Antibody variants against a Mucilaginibacter DUF3601 protein

The target is a DUF3601 domain-containing protein from Mucilaginibacter, possibly just one domain of it.

Target sequence: MSSDEFNKLGYHKKTEAVLTGTFLADRLTDHFYVKLYNLDNFYIEVFFDDRSHLIVKFRAFEHTLFVLPYLEEVKIAV

The binder is an antibody Fv, starting from: VH: QVQLVQSGAEVKKPGASVKVSCKAFGYTFIMYNIHWVRQAPGQGLEWVGWIPPNSGFTNYAQKFQGRVTMTRDTSISTAYMELSRLRSDDTAVYYCARTVIATAALDIWGQGTMVTVSS VL: DIQMTQSPSSVSASVGDRVTIACRASESININLNWYQQRPGKAPQLLIYAASYLESGVPSRFSGSGSGTDFTLTINSLQPEDFATYYCQQDITDPFTFGGGTKLEIK

The predicted pose of the binder on its target:
Amino acid sequence: MSSDEFNKLGYHKKTEAVLTGTFLADRLTDHFYVKLYNLDNFYIEVFFDDRSHLIVKFRAFEHTLFVLPYLEEVKIAV
Amino acid sequence: QVQLVQSGAEVKKPGASVKVSCKAFGYTFIMYNIHWVRQAPGQGLEWVGWIPPNSGFTNYAQKFQGRVTMTRDTSISTAYMELSRLRSDDTAVYYCARTVIATAALDIWGQGTMVTVSS
Amino acid sequence: DIQMTQSPSSVSASVGDRVTIACRASESININLNWYQQRPGKAPQLLIYAASYLESGVPSRFSGSGSGTDFTLTINSLQPEDFATYYCQQDITDPFTFGGGTKLEIK
């Protein structure tokens, strides 16, 4: 599956696709808990609302710039 | 300051095309999706489509499929929307807006570009 | 496509009043609901995202609540600058549809 194909999936299909991927890391923001996954040749961030624990967003990306927030806590690249 | 600056108003005849530009300032352009939203005079907001930051792969509302093309030039931090085969009911203000990273909420909007389609 | 229905379509209220605007989704959108304010002749501005989080710089008299299909925007102690049209928007799946708007008139 490509990142473009992932982006076209409905919410429930995106959830199913993420479960086939590999969990890499997580991070906290002010309001959201974020899990980073690898699926095929791209990454997916899953944003969970900190209060309700519901998923509010999926962000698929290929550009390594988006991985930097996870590396700030670990000196070794993910 | 973070802002989106759009190209100026356009007057077009039916059947023509229009291309609206949206230049980003004050943030890393490729990290935020750009959405296009239009508003006909006296009407509500209508979502047109978006272009994601990591692929450039566009998604359009069904009613604009085949008539709209969204592109970007990352070297100048500019997004574009081109609408072809214009009709009088395409008369609207066209906005670009970016998403918040953590949601798809539209936190920064351009000033709008009025496109008038008349014979 | 997910249809977003706002009610009322317009409301008149006095300065100092509490105003509540409703937004209903045609299917569950969890908490993926945004609120925008649009003053006449201006671009929309984000007020609330994820149903209840205030955008930076938005006065605390604005609040949002709801989940699933039913959502509300509340303005406590209405001010003259709150004269505007308010739109809800779902952001769970594209097309990211807007409600029809609620015009708030001060009087």

The site centres on strands bearing F32, F47, D49, V56, K57 and R59, bordered by helical residues such as Y11 and F66 and loop residues such as H31 and L54. Target residues have no prefix, while H: and L: mark the binder's heavy and light chains, each numbered sequentially. Every structure here is predicted, and every verdict on binding is computed from those models rather than measured.

At the outset, CDR-H3 lies against F32 and F47 and makes backbone hydrogen bonds to K57. The light chain covers Y11, V56 and the area around D49, while CDR-H1 reaches F66 and CDR-H2 reaches D4 and K8. Each design is built on and compared with the best so far, called the reference.

With H:A104N introduced, the predicted affinity of the binder for the target rises. The alanine in CDR-H3 only grazes K57, whereas asparagine packs against it, so the extra reach probably fills space beside the lysine. This design becomes the reference.

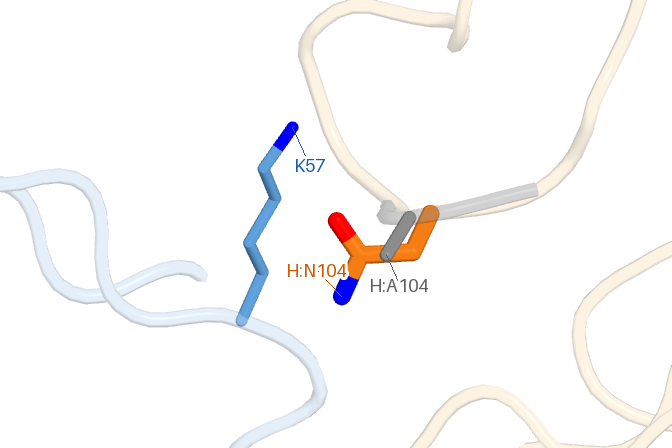
H:A104N beside target K57, with the old side chain gray, the new one orange and the target blue. Throughout, dashed lines are the polar contacts of just the one model drawn; some don't hold up in repeat predictions, and the text doesn't count them.

L:Y53D seems to diminish modelled affinity sharply. This CDR-L2 tyrosine rests against H31, F32, D49 and R51, and hydrogen-bonds to D49 and R51. The variant cannot be placed reliably on the target, but aspartate would remove the ring and bring a negative charge near D49, both plausible costs. The tyrosine stays.

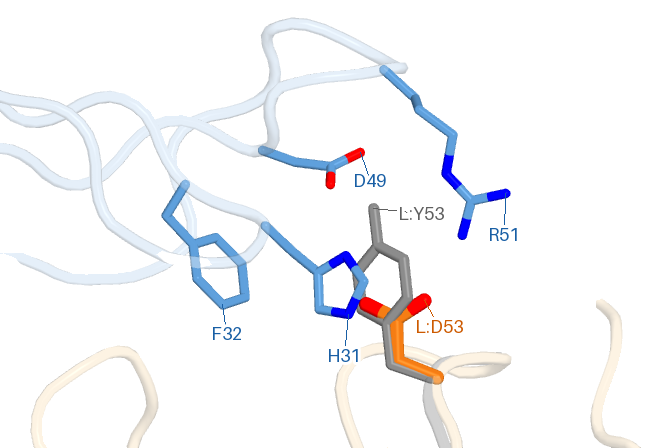
L:Y53D laid onto the reference pose, with target H31, F32, D49 and R51.

Carrying H:A102W and L:N32Y, the binder is predicted to interact far more weakly than the reference. H:A102 in CDR-H3 sits against F32 and F47, and L:N32 in CDR-L1 hydrogen-bonds to the V56 backbone. No dependable binding mode emerges for the variant. Either larger ring might crowd the interface, but their effects cannot be separated here, and neither is kept.

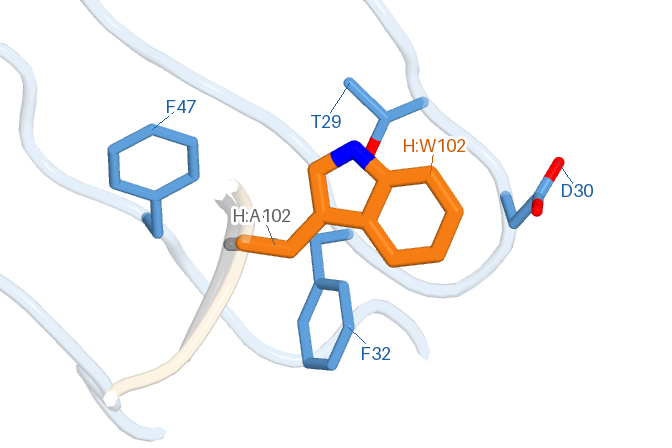
H:A102W laid onto the reference pose, with target T29, D30, F32 and F47.

With H:A102L alone, computed affinity falls steeply, and the binder's position becomes uncertain. Leucine ordinarily suits aromatic neighbours, so the likely trouble is size: the space against F32 and F47 appears to admit little more than a methyl group. Alanine is retained.

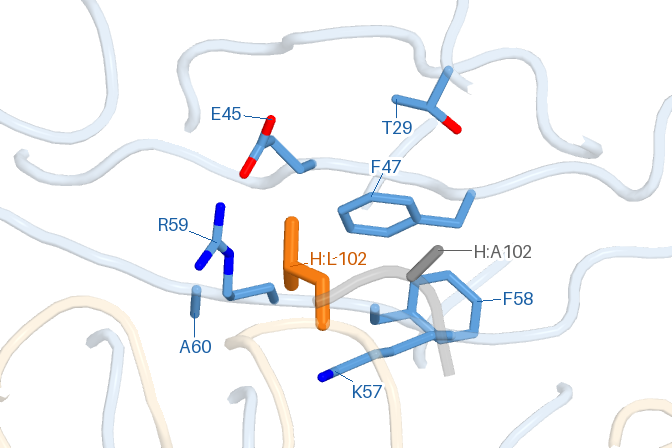
H:A102L laid onto the reference pose, with target residues including F47, K57 and R59.

L:T93D seems to enhance predicted affinity. The CDR-L3 threonine has no consistent partner, while aspartate lies against G10 and Y11 and hydrogen-bonds to the Y11 backbone. A carboxylate is a good acceptor for a backbone amide, which may help secure this edge of the interface. The replacement is carried forward.

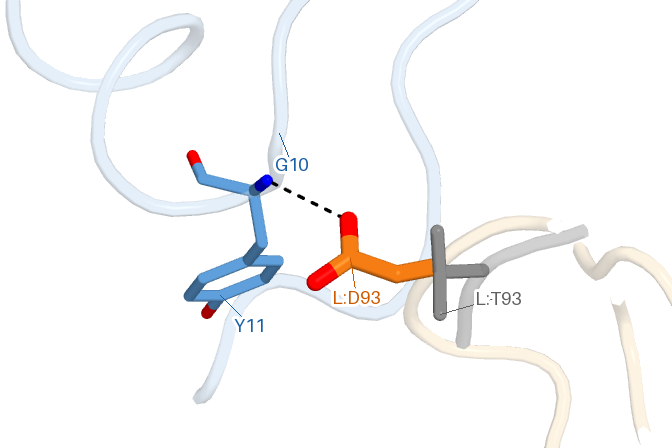
L:T93D with target G10 and Y11.

Carrying H:W50R, the binder forms a modelled interaction about as strong as that of the reference. The CDR-H2 tryptophan merely brushes N7, so there is probably little to lose. Arginine comes near the similarly charged K14 without an evident net penalty. The reference is unchanged.

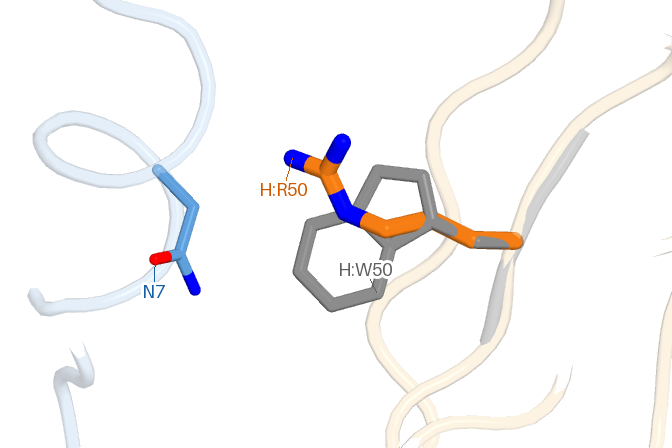
H:W50R with target N7.

With H:I30W and L:Y53K introduced, predicted affinity falls. In CDR-H1, tryptophan packs against F66, where isoleucine only skims H63, L65 and F66. The lysine keeps the tyrosine's contacts with H31 and F32 and exchanges its packing and hydrogen bond with D49 for a salt bridge. That charge pair may be a poor substitute for a broad ring, although the tryptophan could also be responsible. Both are set aside.

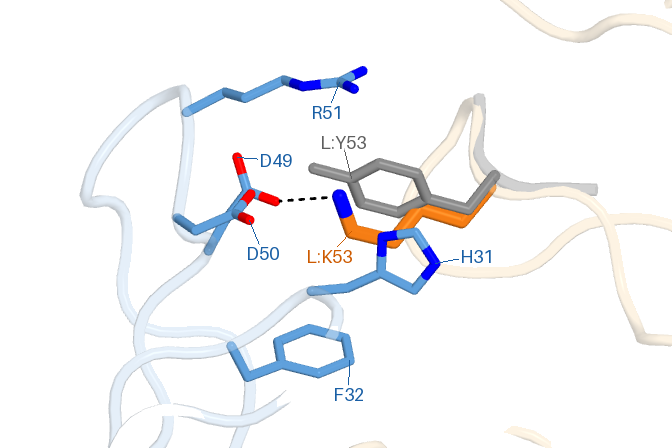
L:Y53K with target H31, F32, D49, D50 and R51.

L:N32F seems to diminish computed affinity greatly, leaving no well-defined complex. Phenylalanine cannot reproduce the asparagine's hydrogen bond to the V56 backbone, and it needs more room. This suggests a need for a compact polar group, consistent with the earlier design containing L:N32Y. Asparagine remains.

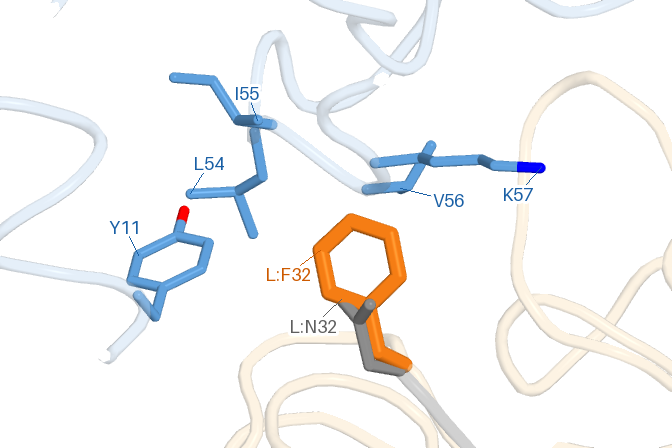
L:N32F laid onto the reference pose, with target Y11, L54, I55, V56 and K57.

Carrying H:M31F, the binder roughly matches the reference in predicted strength. Either residue at this CDR-H1 position packs against L65 and F66 and makes a backbone hydrogen bond to R59. The patch apparently accepts both hydrophobic shapes, and methionine stays.

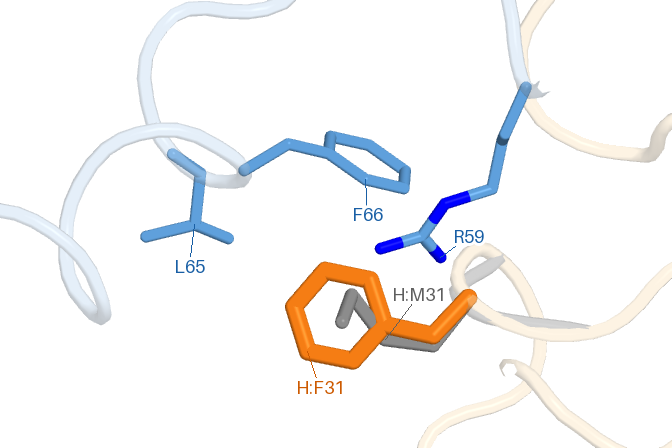
H:M31F with target R59, L65 and F66.

With H:T103L introduced, modelled affinity drops markedly. Leucine preserves this CDR-H3 residue's contact with F32 and its backbone hydrogen bond to K57, and even adds packing against V56, so the contacts do not explain the loss. Threonine's smaller size or its hydroxyl may matter to the loop's shape, and it is retained.

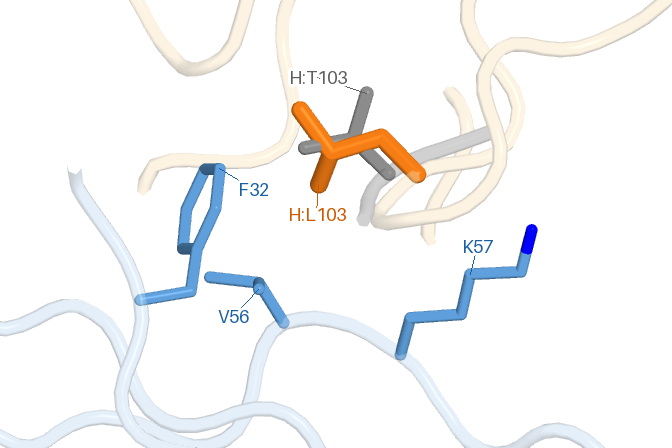
H:T103L with target F32, V56 and K57.

H:T103I together with L:Y49R seems to weaken predicted binding severely. Both the threonine and the framework tyrosine lean on F32 in the reference, and the variant has no trustworthy placement. Extra bulk or a new charge beside that phenylalanine could be unfavourable, but the pair does not show which matters. Neither replacement is kept.

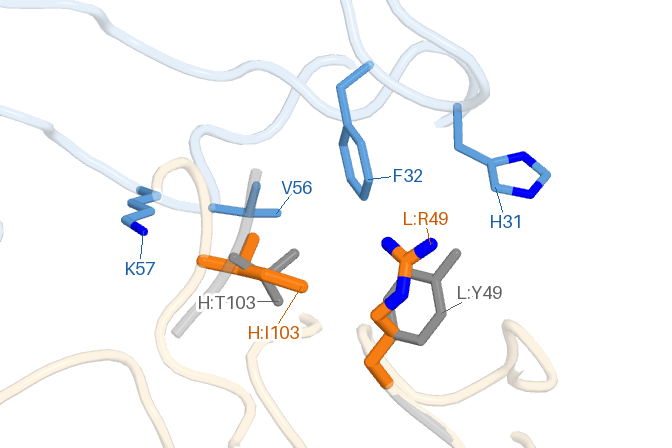
H:T103I and L:Y49R laid onto the reference pose, with target H31, F32, V56 and K57.

Carrying L:D93I, the binder is expected to hold the target less tightly than the reference does. Isoleucine still meets G10 but loses both the packing against Y11 and the bond to its backbone. Since threonine also lacks these contacts, aspartate's advantage probably lies in a well-placed acceptor. Aspartate stays.

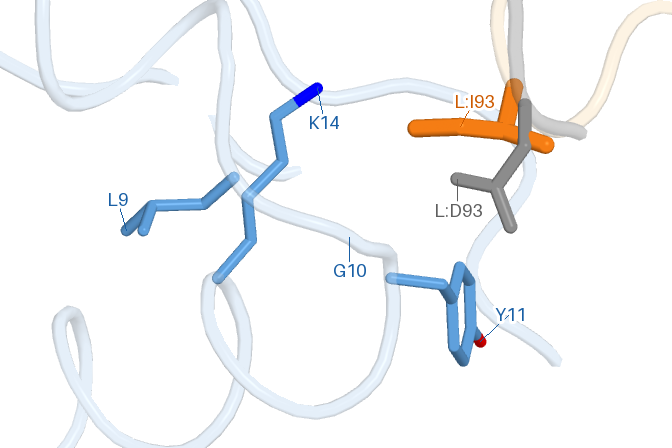
L:D93I with target L9, G10, Y11 and K14.

With H:P52D and H:V100A introduced, computed affinity rises. In CDR-H2, the proline has no lasting target contact and the aspartate only just reaches A60. In CDR-H3, alanine keeps valine's backbone hydrogen bond to K57. Elsewhere, H:F57 gains packing against N7, which hints at a small adjustment of the loops, though neither replacement can be credited alone. Both enter the reference.

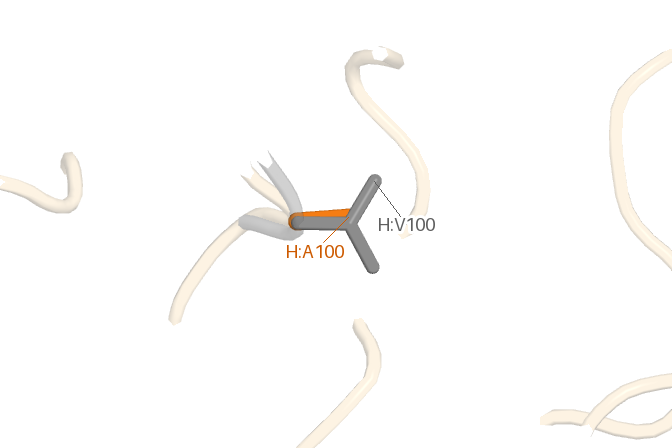
H:V100A, with no target residue near enough to be drawn.

L:I31W seems to diminish modelled affinity substantially. The CDR-L1 isoleucine fits against D49, L54 and V56. Tryptophan keeps L54 but trades D49 and V56 for the loop residues R51 and S52, as though it is too large for the original niche on the strands. Isoleucine is retained.

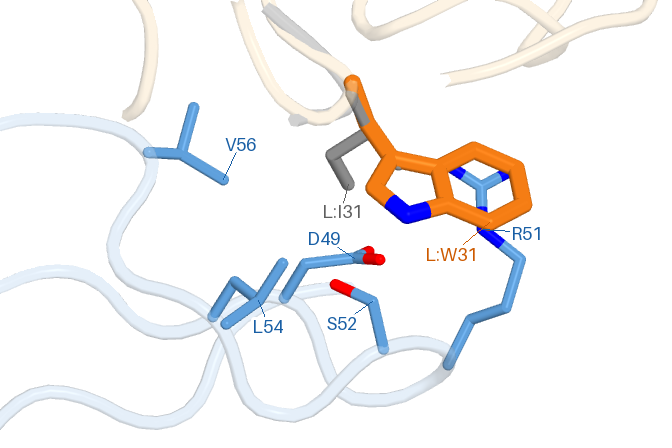
L:I31W with target D49, R51, S52, L54 and V56.

Carrying L:Y53T, the binder forms a predicted interaction far weaker than that of the reference. Its orientation on the target is unresolved, but threonine is presumably too short to cover H31 and F32 or bring its hydroxyl to D49 as tyrosine does. The replacement is dropped.

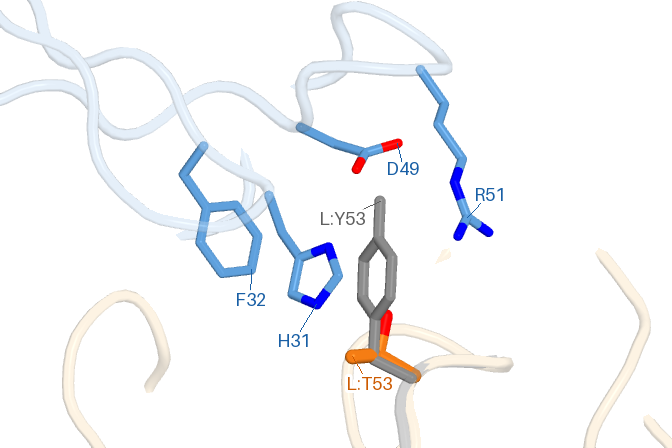
L:Y53T laid onto the reference pose, with target H31, F32, D49 and R51.

With L:Y53Q introduced, predicted affinity falls. Glutamine touches and hydrogen-bonds to H31 but gives up F32 and D49, and H:I101 loses its packing against R59. The designs with glutamine or lysine here suffer less than those with aspartate or threonine, suggesting that length recovers part of what the ring supplies. Tyrosine stays.

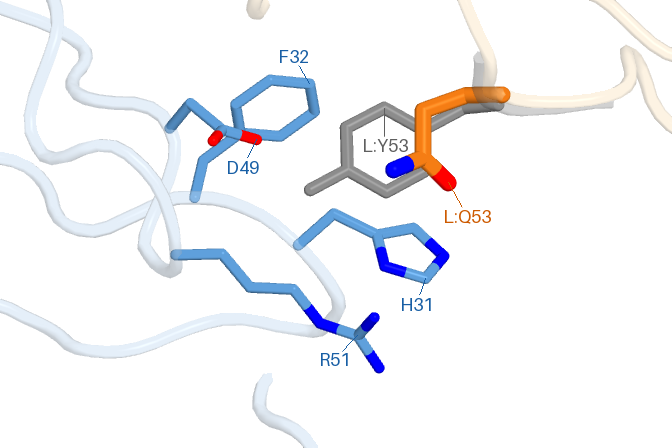
L:Y53Q with target H31, F32, D49 and R51.

H:T99E seems to enhance computed affinity. The CDR-H3 threonine scarcely reaches K57, whereas the longer, negatively charged glutamate forms a salt bridge with it. The gain plausibly comes from pairing the charge of a lysine that the loop already holds through backbone hydrogen bonds. This design becomes the reference.

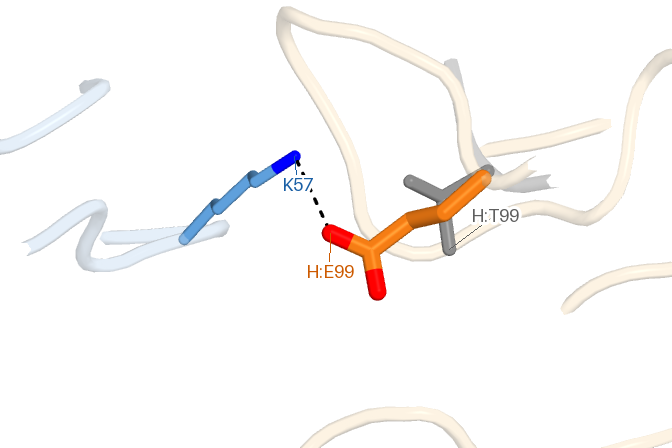
H:T99E with target K57.

Carrying H:I30T, the binder is predicted to bind about as well as the reference. Both side chains make only glancing contact with F66, as suits a peripheral position. H:N54 gains a hydrogen bond to H63 without apparent overall benefit, and the replacement is not carried forward.

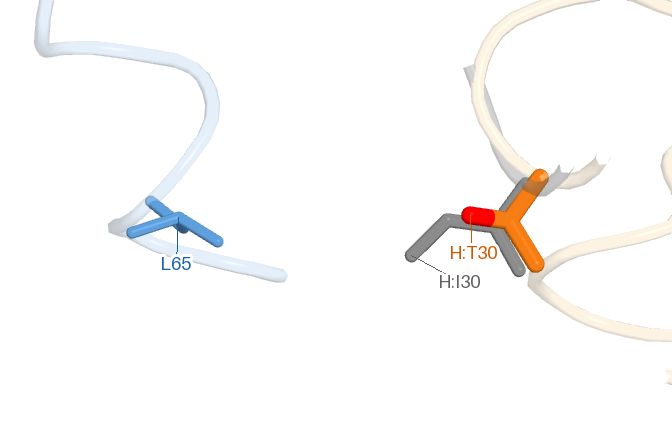
H:I30T with target L65.

The best design overall combines H:P52D, H:T99E, H:V100A, H:A104N and L:T93D. Its predicted binding is far better than that of the starting design, and its interface is modelled with confidence.

Its sequence is: VH: QVQLVQSGAEVKKPGASVKVSCKAFGYTFIMYNIHWVRQAPGQGLEWVGWIDPNSGFTNYAQKFQGRVTMTRDTSISTAYMELSRLRSDDTAVYYCAREAIATNALDIWGQGTMVTVSS VL: DIQMTQSPSSVSASVGDRVTIACRASESININLNWYQQRPGKAPQLLIYAASYLESGVPSRFSGSGSGTDFTLTINSLQPEDFATYYCQQDIDDPFTFGGGTKLEIK

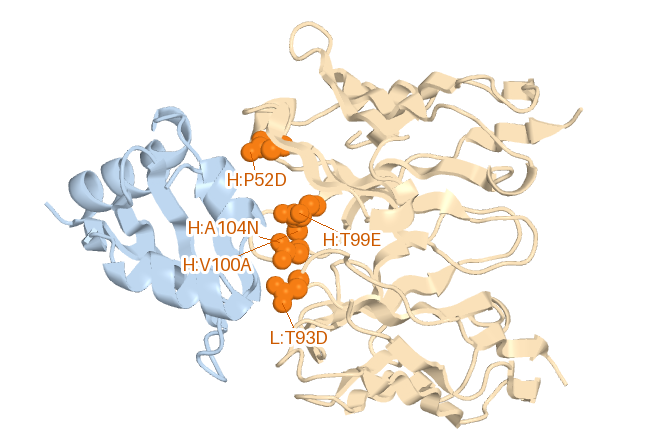
The whole final complex, with the target pale blue, the binder pale orange and the side chains that differ from the start as orange spheres.

For this target, the predictions favour a CDR-H3 built around K57, with backbone hydrogen bonds from H:A100, H:I101 and H:T103, an acidic partner at H:E99 and packing from H:N104. Against F32 and F47 they favour the small side chains of H:A102 and H:T103, with H:I101 covering F47 and R59. On the light chain, the preferred arrangement has the ring of L:Y53 across H31, F32 and D49, with L:Y49 also on F32. It includes a medium-sized hydrophobe at L:I31, and compact polar groups at L:N32 and L:D93 to engage the backbones of V56 and Y11.

Around the rim, H:F57 covers D4, N7 and K8, while H:I30, H:M31 and H:W50 each tolerate an alternative without predicted gain. What the models argue against is extra bulk at H:A102, H:T103, L:I31 or L:N32, a hydrophobe in place of L:D93, and loss of the L:Y53 ring, above all to a short side chain.